The starting design was a helical minibinder of 92 residues, set against the UPF0145 protein BceJ2315_57450 from Burkholderia cenocepacia.

Target sequence: MTESNRSLDDLSPARVTTAFDLPGHTTVRSLGVAQGIVVRSRSIVGSFGASLQTIFGGNITLYTSLCEKAREQAFDKMLAEACKLGANAIVAMRYDSTEIGSGVTEVICYGTAVQVAHAAGA

Starting binder sequence: SEMAIMRKVTEAIEGAIMVYADILSNHKSISEKTANKILDKVFAAKTKEVKALKKEAEAKGYKGINFDAHFAFSKKLKSMMKKEYAEFLKNN

In silico complex, binder last:
Amino acid sequence: MTESNRSLDDLSPARVTTAFDLPGHTTVRSLGVAQGIVVRSRSIVGSFGASLQTIFGGNITLYTSLCEKAREQAFDKMLAEACKLGANAIVAMRYDSTEIGSGVTEVICYGTAVQVAHAAGA
Amino acid sequence: SEMAIMRKVTEAIEGAIMVYADILSNHKSISEKTANKILDKVFAAKTKEVKALKKEAEAKGYKGINFDAHFAFSKKLKSMMKKEYAEFLKNN
């Protein structure tokens, strides 16, 4: 790199994209697939939701979606794996959700772990 | 505040569910016996935590939390997790 002092930023949620590249950046290295998998039971999650009314009464709204937490956890696990691979970005990120038996759901977050540098003139 | 205690009671249940989710995710390496030990330990720790929250709520005069319902649900939830995991292992 002639005279551009590009720094490689640390991996963060802001450097994860569903696109195949990160705007303003050039992919320097592809490091493989990073993924995070979280498994959830529908009956356990449903029982928890029902219990909140019994424990706290019907006139209080305590909202927590365990499905949203499952996606967050899968995402965080993918980030941790990408960090172990030396990535500073993830491209082509996807979520998928699959029932694997008896009301048990697998939530998957995956993407391509990459090293990117700022594009010249970006 | 009473809402802060309600949040902590909810988080104890969520924490147990997250541990069970990890057991499910690692089912190829976690036997039924090991899972039952982990669940017993987690639920014992969470029960101790919620008993302390019950004492705090009583000292402050809070009435909005049915702790008996929580402990009954907690016992049922542990039993459901154990039954489900045993069945899941048979089919996976």

Binder helices 1 and 3 lay against a helical stretch of the target, covering its I44, F48, I55 and F56. Binder L24 and F88 reached the target's strands at V39, I100 and V104, while binder E14 and D22 formed salt bridges with target K69 and K77. All structures and outcomes here came from computational prediction, and none was measured at the bench. Each trial made its replacements in the best design so far, called the reference.

Trial 1, F73P+N91H, was computed to be unfavorable. In helix 3, binder F73 had covered target S47, F48 and S51, but proline reached only S51. Proline also lacks the backbone NH that a helix needs, so distortion may explain why the binder's loop lost contact with target F56. Position 91 went from grazing target S102 to no lasting contact.

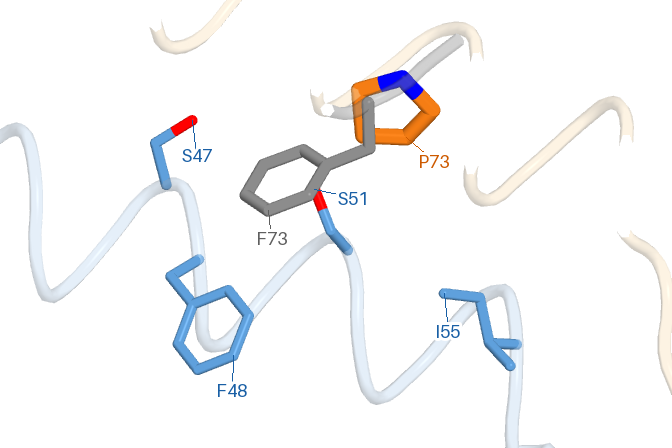
Binder F73P beside target S47, F48, S51 and I55, with the old side chain gray, the new one orange and the target's residues blue. In every panel, a dashed line is a polar contact in that particular model; a bond that most other predictions lack is treated as absent in the text.

In trial 2, L24M+F73W left predicted binding about the same. Tryptophan kept the phenylalanine's contacts and added a hydrogen bond to target S47. In helix 1, methionine traded target V104 for R40 and S41, and binder F88 lost target I100. Gains and losses may have cancelled.

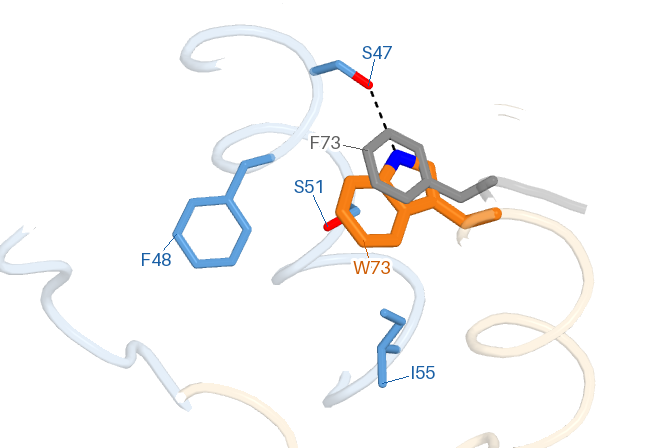
Binder F73W with target S47, F48, S51 and I55.

Trial 3, M18G+F73L+M81Y, gave a far poorer predicted binder. The complex could not be modelled reliably, so there were no new contacts to read. Glycine removed the side chain that had met target Q73 and may have loosened helix 1, while tyrosine may have crowded target I44. The cause could not be isolated.

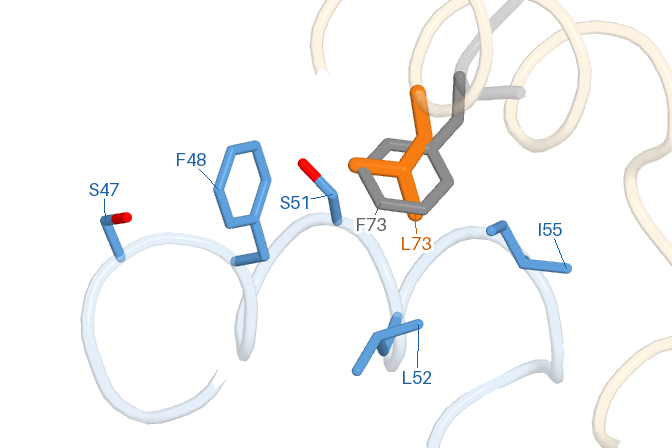
Binder F73L among target S47, F48, S51, L52 and I55.

I13T+A21P, in trial 4, was computed to be unfavorable. Threonine still touched target F48, and proline only brushed the target strand at V38 and V39. However, binder T10 lost target F48 and binder I17 lost target I44. A proline and a polar, branched residue plausibly unsettled helix 1.

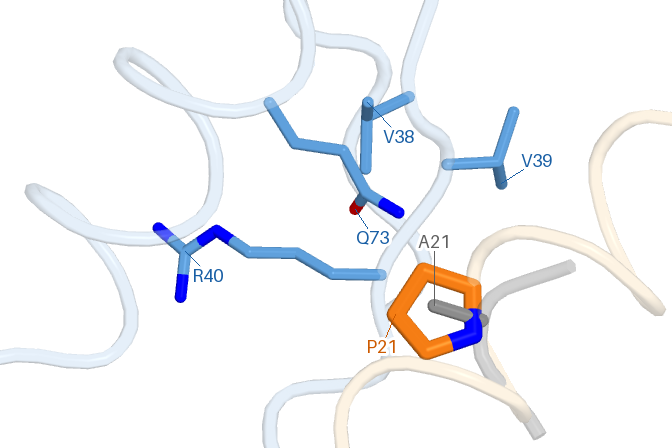
Binder A21P near target V38, V39, R40 and Q73.

Trial 5 tried S25L+F73W, and the prediction was essentially unchanged. Leucine, in helix 1, rested against target V39, which serine had only skimmed. Tryptophan hydrogen-bonded to the side chain and backbone of target S47 and extended to I55. The contacts did not explain why these additions brought no gain.

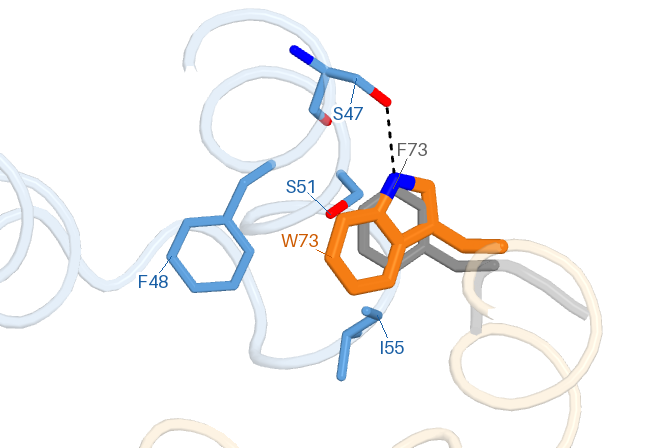
Binder F73W alongside target S47, F48, S51 and I55.

With Y20I+N66D, trial 6 was computed to be strongly unfavorable, and no trustworthy placement emerged. Binder Y20 had leaned on target I44, and the loop residue N66 had lain against target I55, backbone hydrogen-bonded to backbone. Aspartate could in principle keep that bond, so the trouble may have been its charge beside a nonpolar residue, or the loss of the ring at position 20.

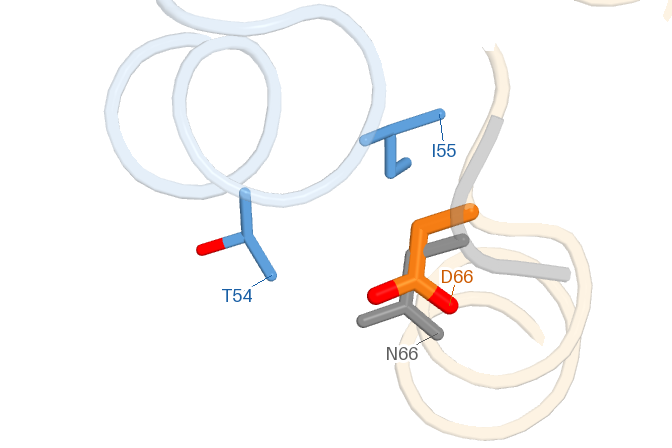
Binder N66D next to target T54 and I55.

Trial 7, M18R+D22A+L77I+M80L, was neither a better nor a poorer predicted binder. Arginine sat near the like charge of target K69, and alanine gave up the salt bridge to target K77. In helix 3, isoleucine held on to target I44, while L80 drew back from target I44 and S47. That these losses cost so little suggested the D22 salt bridge was dispensable.

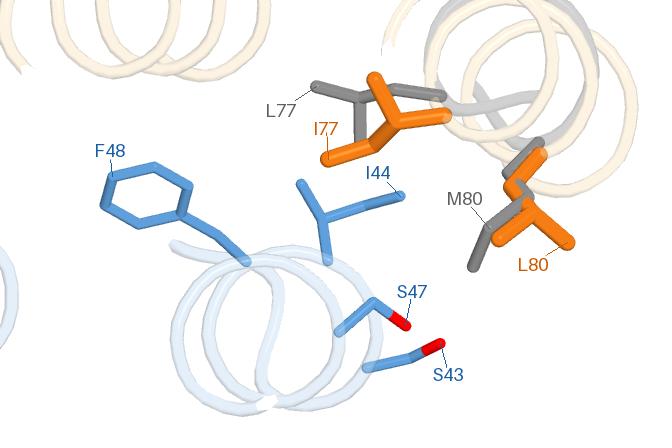
Binder M80L and L77I with target S43, I44, S47 and F48.

A21N+S25L+H70A made trial 8 a better predicted binder. Where alanine had hardly reached the target's strand, asparagine lay against V39 and R40 and hydrogen-bonded to the V39 backbone, a natural partner for an amide. Binder L25 covered target I37 and V39, and A70 kept the histidine's contact with target I55. Since S25L had brought no gain in trial 5, the asparagine was a plausible contributor, though it was not isolated. All three replacements entered the reference.

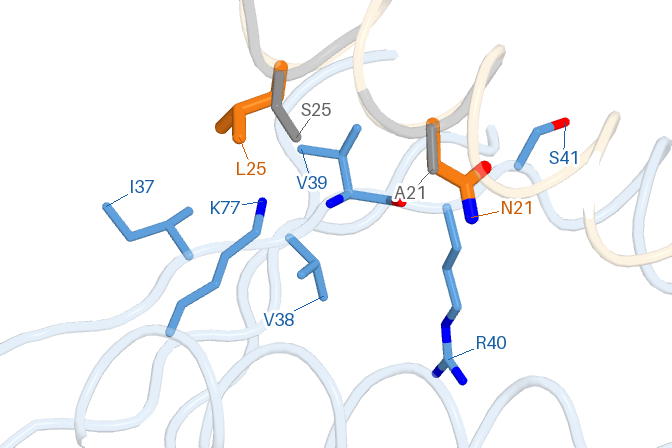
Binder A21N and S25L with target I37, V38, V39, R40, S41 and K77.

Trial 9, M6F+G15A+M18F+F73L, was computed to be favorable. Binder F18 spread over target L66, K69 and Q73, whereas methionine had met only Q73, and a ring suits leucine and the carbon stems of those polar side chains. A15 made no steady contact but may have stiffened helix 1. Binder F6 touched target F56 and I60, losing L62, and L73 kept target F48 and S51, losing S47. This set became the reference, showing that leucine at 73 could be tolerated despite trial 3.

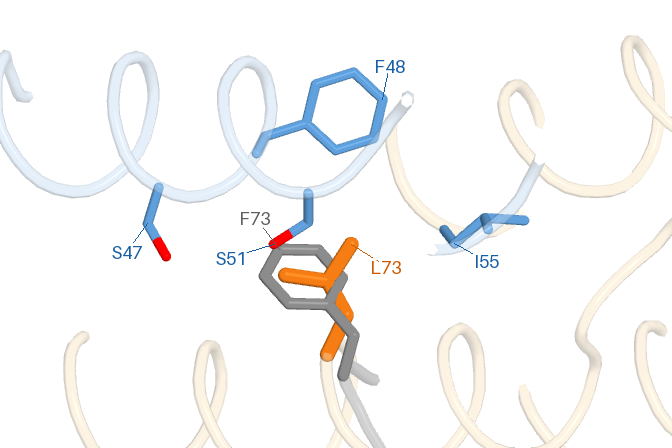
Binder F73L facing target S47, F48, S51 and I55.

Trial 10 introduced F6K+L73Y and produced a better predicted binder. Tyrosine covered target S47, F48 and S51 and hydrogen-bonded to S47 and the F48 backbone. A ring bearing a hydroxyl seemed well matched to this mix of aromatic and small polar residues. Lysine kept target F56 but lost I60, and binder V9 regained target F56. Both replacements were carried forward, their separate shares unknown.

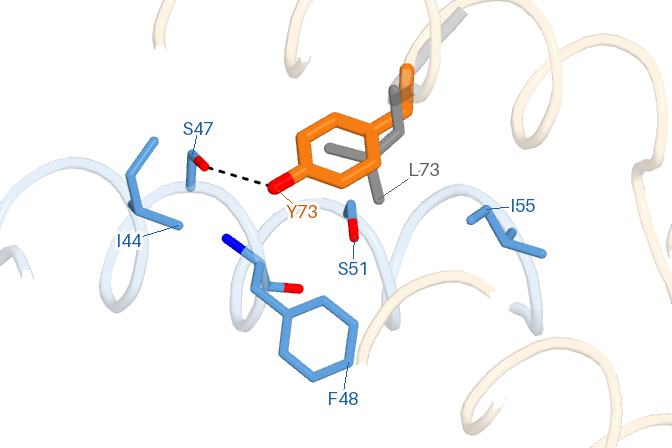
Binder L73Y with target I44, S47, F48, S51 and I55.

For trial 11, A15G+F18M+Y73P was computed to be highly unfavorable. Proline again reached only target S51, forfeiting the tyrosine's hydrogen bonds and its cover of target F48. The other replacements restored starting residues, with methionine losing target L66 and glycine making no steady contact. Binder E14 also lost its salt bridge to target K69, so both interface helices appeared to suffer.

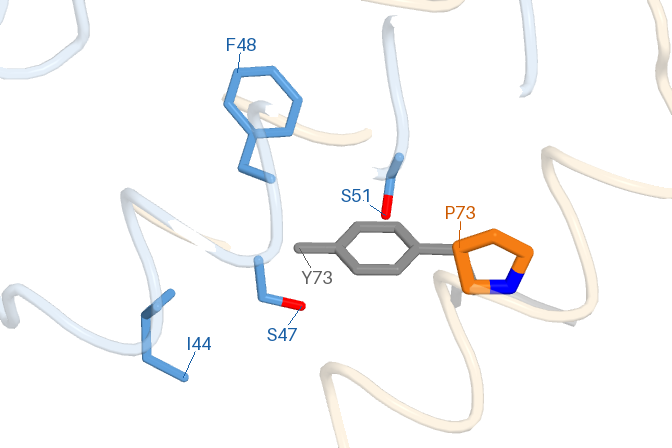
Binder Y73P beside target I44, S47, F48 and S51.

Trial 12, K6I+Y73R, was a poorer predicted binder. Isoleucine met target F56 just as lysine had. Arginine hydrogen-bonded to target S47 and S51 and touched A50, but left F48. Polar bonds at this position apparently could not make up for the lost nonpolar contact.

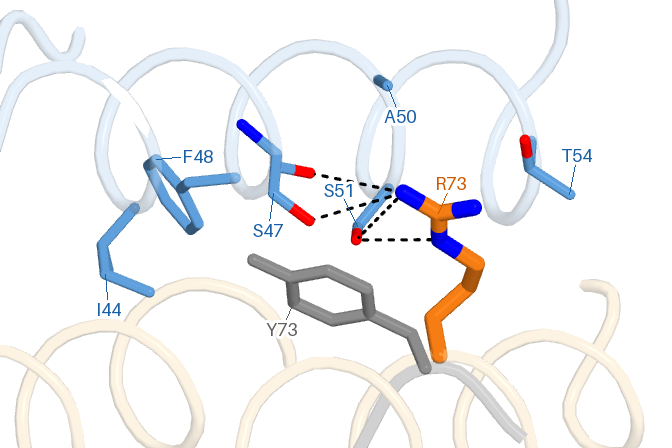
Binder Y73R among target I44, S47, F48, A50, S51 and T54.

A70I+F88G gave a much poorer predicted binder in trial 13. Glycine removed the ring near the end of helix 3 that had covered target I100 and V104, and binder L24 lost target V104 too. The bulkier I70 added target F56 to its contact with I55, while binder I65 lost F56. Uncovering the strand patch seemed the likelier cost, though crowding at position 70 could have contributed.

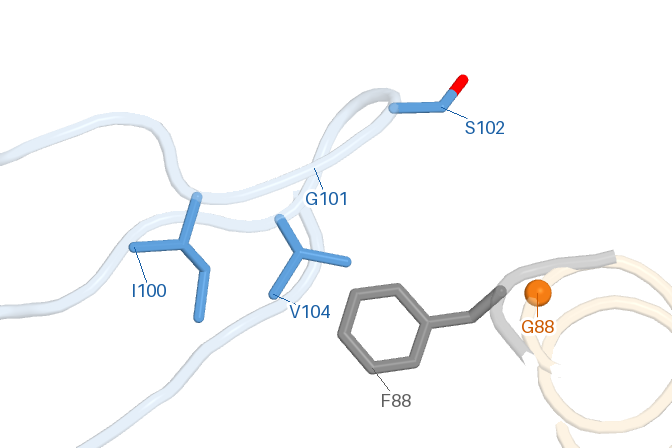
Binder F88G with target I100, G101, S102 and V104.

Trial 14 combined I17L+L24F+L25Y+I65V and was computed to be markedly unfavorable. Binder I17 had spanned target I44, F48 and L66, but leucine kept only F48. Binder Y25 retained target I37 and lost V39, while F24 and V65 kept their predecessors' partners. The salt bridge from binder E14 also broke, so the altered shapes may have shifted helix 1 as a whole.

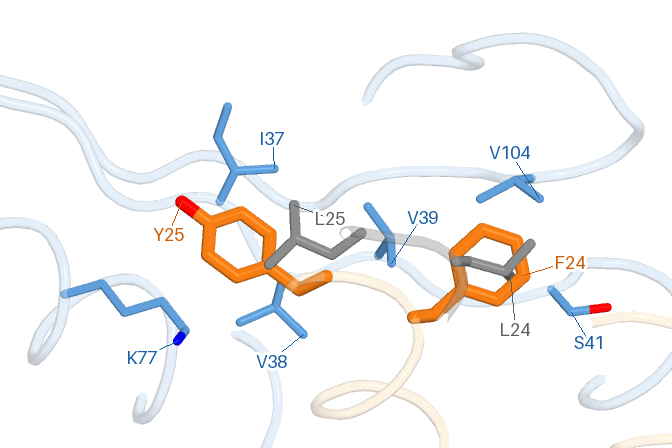
Binder L25Y and L24F with target I37, V38, V39, S41, K77 and V104.

The result of trial 15, L77K+F88H+N92L, was a far poorer predicted binder, without a dependable model of the complex. Lysine put a charge where leucine had met target I44, and histidine made the ring that had covered target I100 and V104 more polar. Either could have spoiled a hydrophobic contact. The terminal N92 had only grazed target I100.

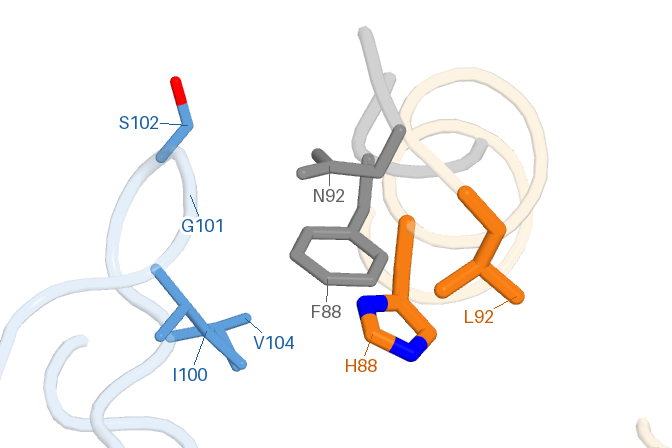
Binder F88H and N92L near target I100, G101, S102 and V104.

In trial 16, K6R+E14L+I17V was computed to be very unfavorable. Arginine preserved the contact with target F56. Leucine touched target F48 and L66 but could not pair with K69, and the shorter valine no longer reached target L66. The lost salt bridge and thinner packing in the middle of helix 1 were both plausible causes.

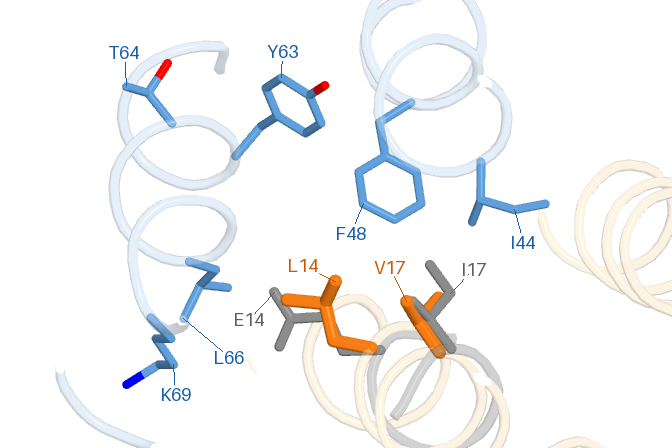
Binder E14L and I17V with target I44, F48, Y63, T64, L66 and K69.

Trial 17, K6M+R7N+L25A+T34E, yielded a much poorer predicted binder. Methionine still met target F56, and positions 7 and 34 had no steady target contact before or after. Alanine kept target V39 but fell short of I37, and binder N21 lost its hydrogen bond to the target V39 backbone. Leucine may have helped hold the asparagine in place, although effects on the binder's fold or charge remained possible.

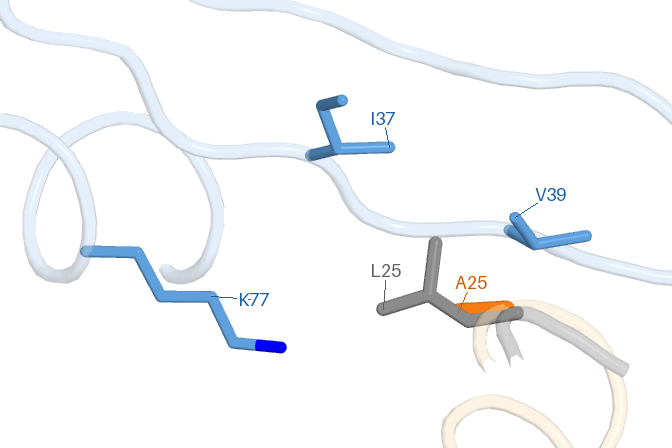
Binder L25A near target I37, V39 and K77.

E14S+Y73E was computed to be unfavorable in trial 18. Serine gave up the salt bridge with target K69 and scarcely reached F48. Glutamate hydrogen-bonded to target S51 but left S47 and F48, and binder L77 slid from target I44 to S47. Both replacements uncovered target F48, which probably contributed.

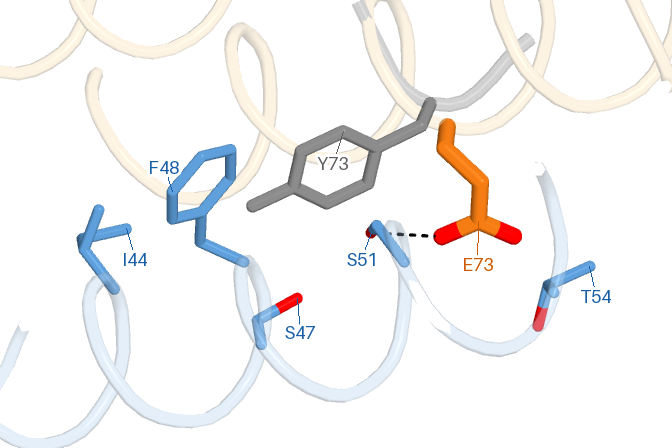
Binder Y73E with target I44, S47, F48, S51 and T54.

Trial 19, E14R+Y73L+E84Q, came out as a poorer predicted binder. Arginine kept target F48 and hydrogen-bonded to the target L66 backbone, but set a positive charge beside K69. Leucine touched target F48, S51 and I55 without the tyrosine's hydrogen bonds. Glutamine, in helix 3, kept the bond to target S41 and exchanged S43 for the S102 backbone. The new bonds apparently did not offset these losses.

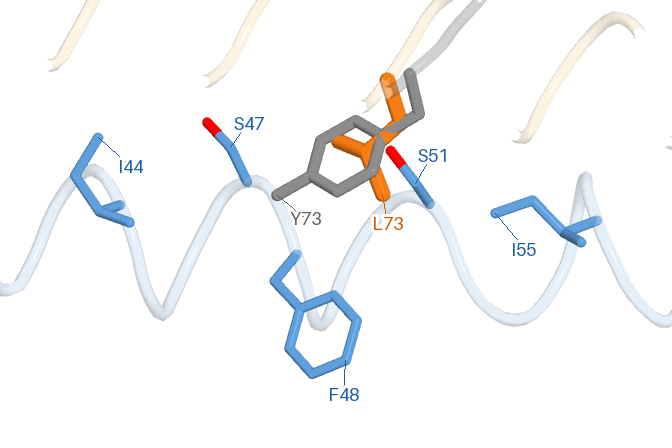
Binder Y73L beside target I44, S47, F48, S51 and I55.

The best design overall was that of trial 10, carrying M6K+G15A+M18F+A21N+S25L+H70A+F73Y relative to the start. It was a far better predicted binder than the starting design, with a confidently modelled interface.

Final binder sequence: SEMAIKRKVTEAIEAAIFVYNDILLNHKSISEKTANKILDKVFAAKTKEVKALKKEAEAKGYKGINFDAAFAYSKKLKSMMKKEYAEFLKNN

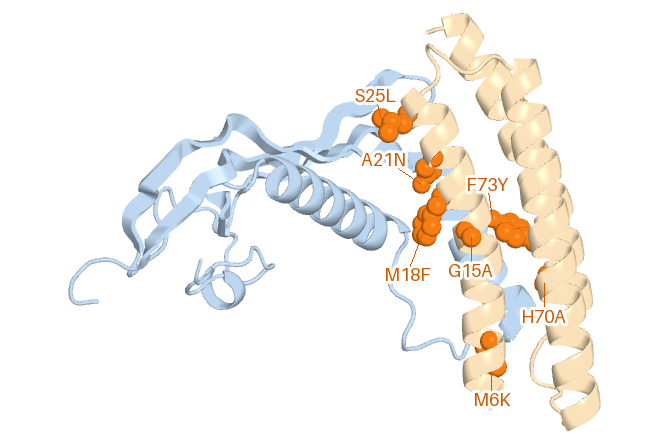
The whole final complex, with the target pale blue, the binder pale orange and the side chains that differ from the start as orange spheres.

Although replacements were only tested in groups, the predictions favored a binder that covered target I44 and F48 with nonpolar side chains, notably I13, I17 and L77, supported by Y20, M80 and M81. Binder position 73 did best with tyrosine, which joined ring packing to hydrogen bonds, though phenylalanine, tryptophan and leucine could serve. Along helix 1, the favored pattern was a glutamate at 14 for target K69, an aromatic at 18 over target L66 and Q73, an amide at 21 for the target V39 backbone, and leucine at 25 over target I37 and V39. The best design also kept binder L24 and F88 on the target's strands, E84 against the target's S41 and S43, and the N66 backbone bond to target I55. Varied side chains at binder position 6 all reached target F56.

The predictions disfavored designs with proline or new glycine in the interface helices, a charge at binder position 66, 73 or 77, or no acid at 14. They also went against designs that reshaped binder I17, swapped out Y20, shrank L25, or replaced F88 with something small or polar.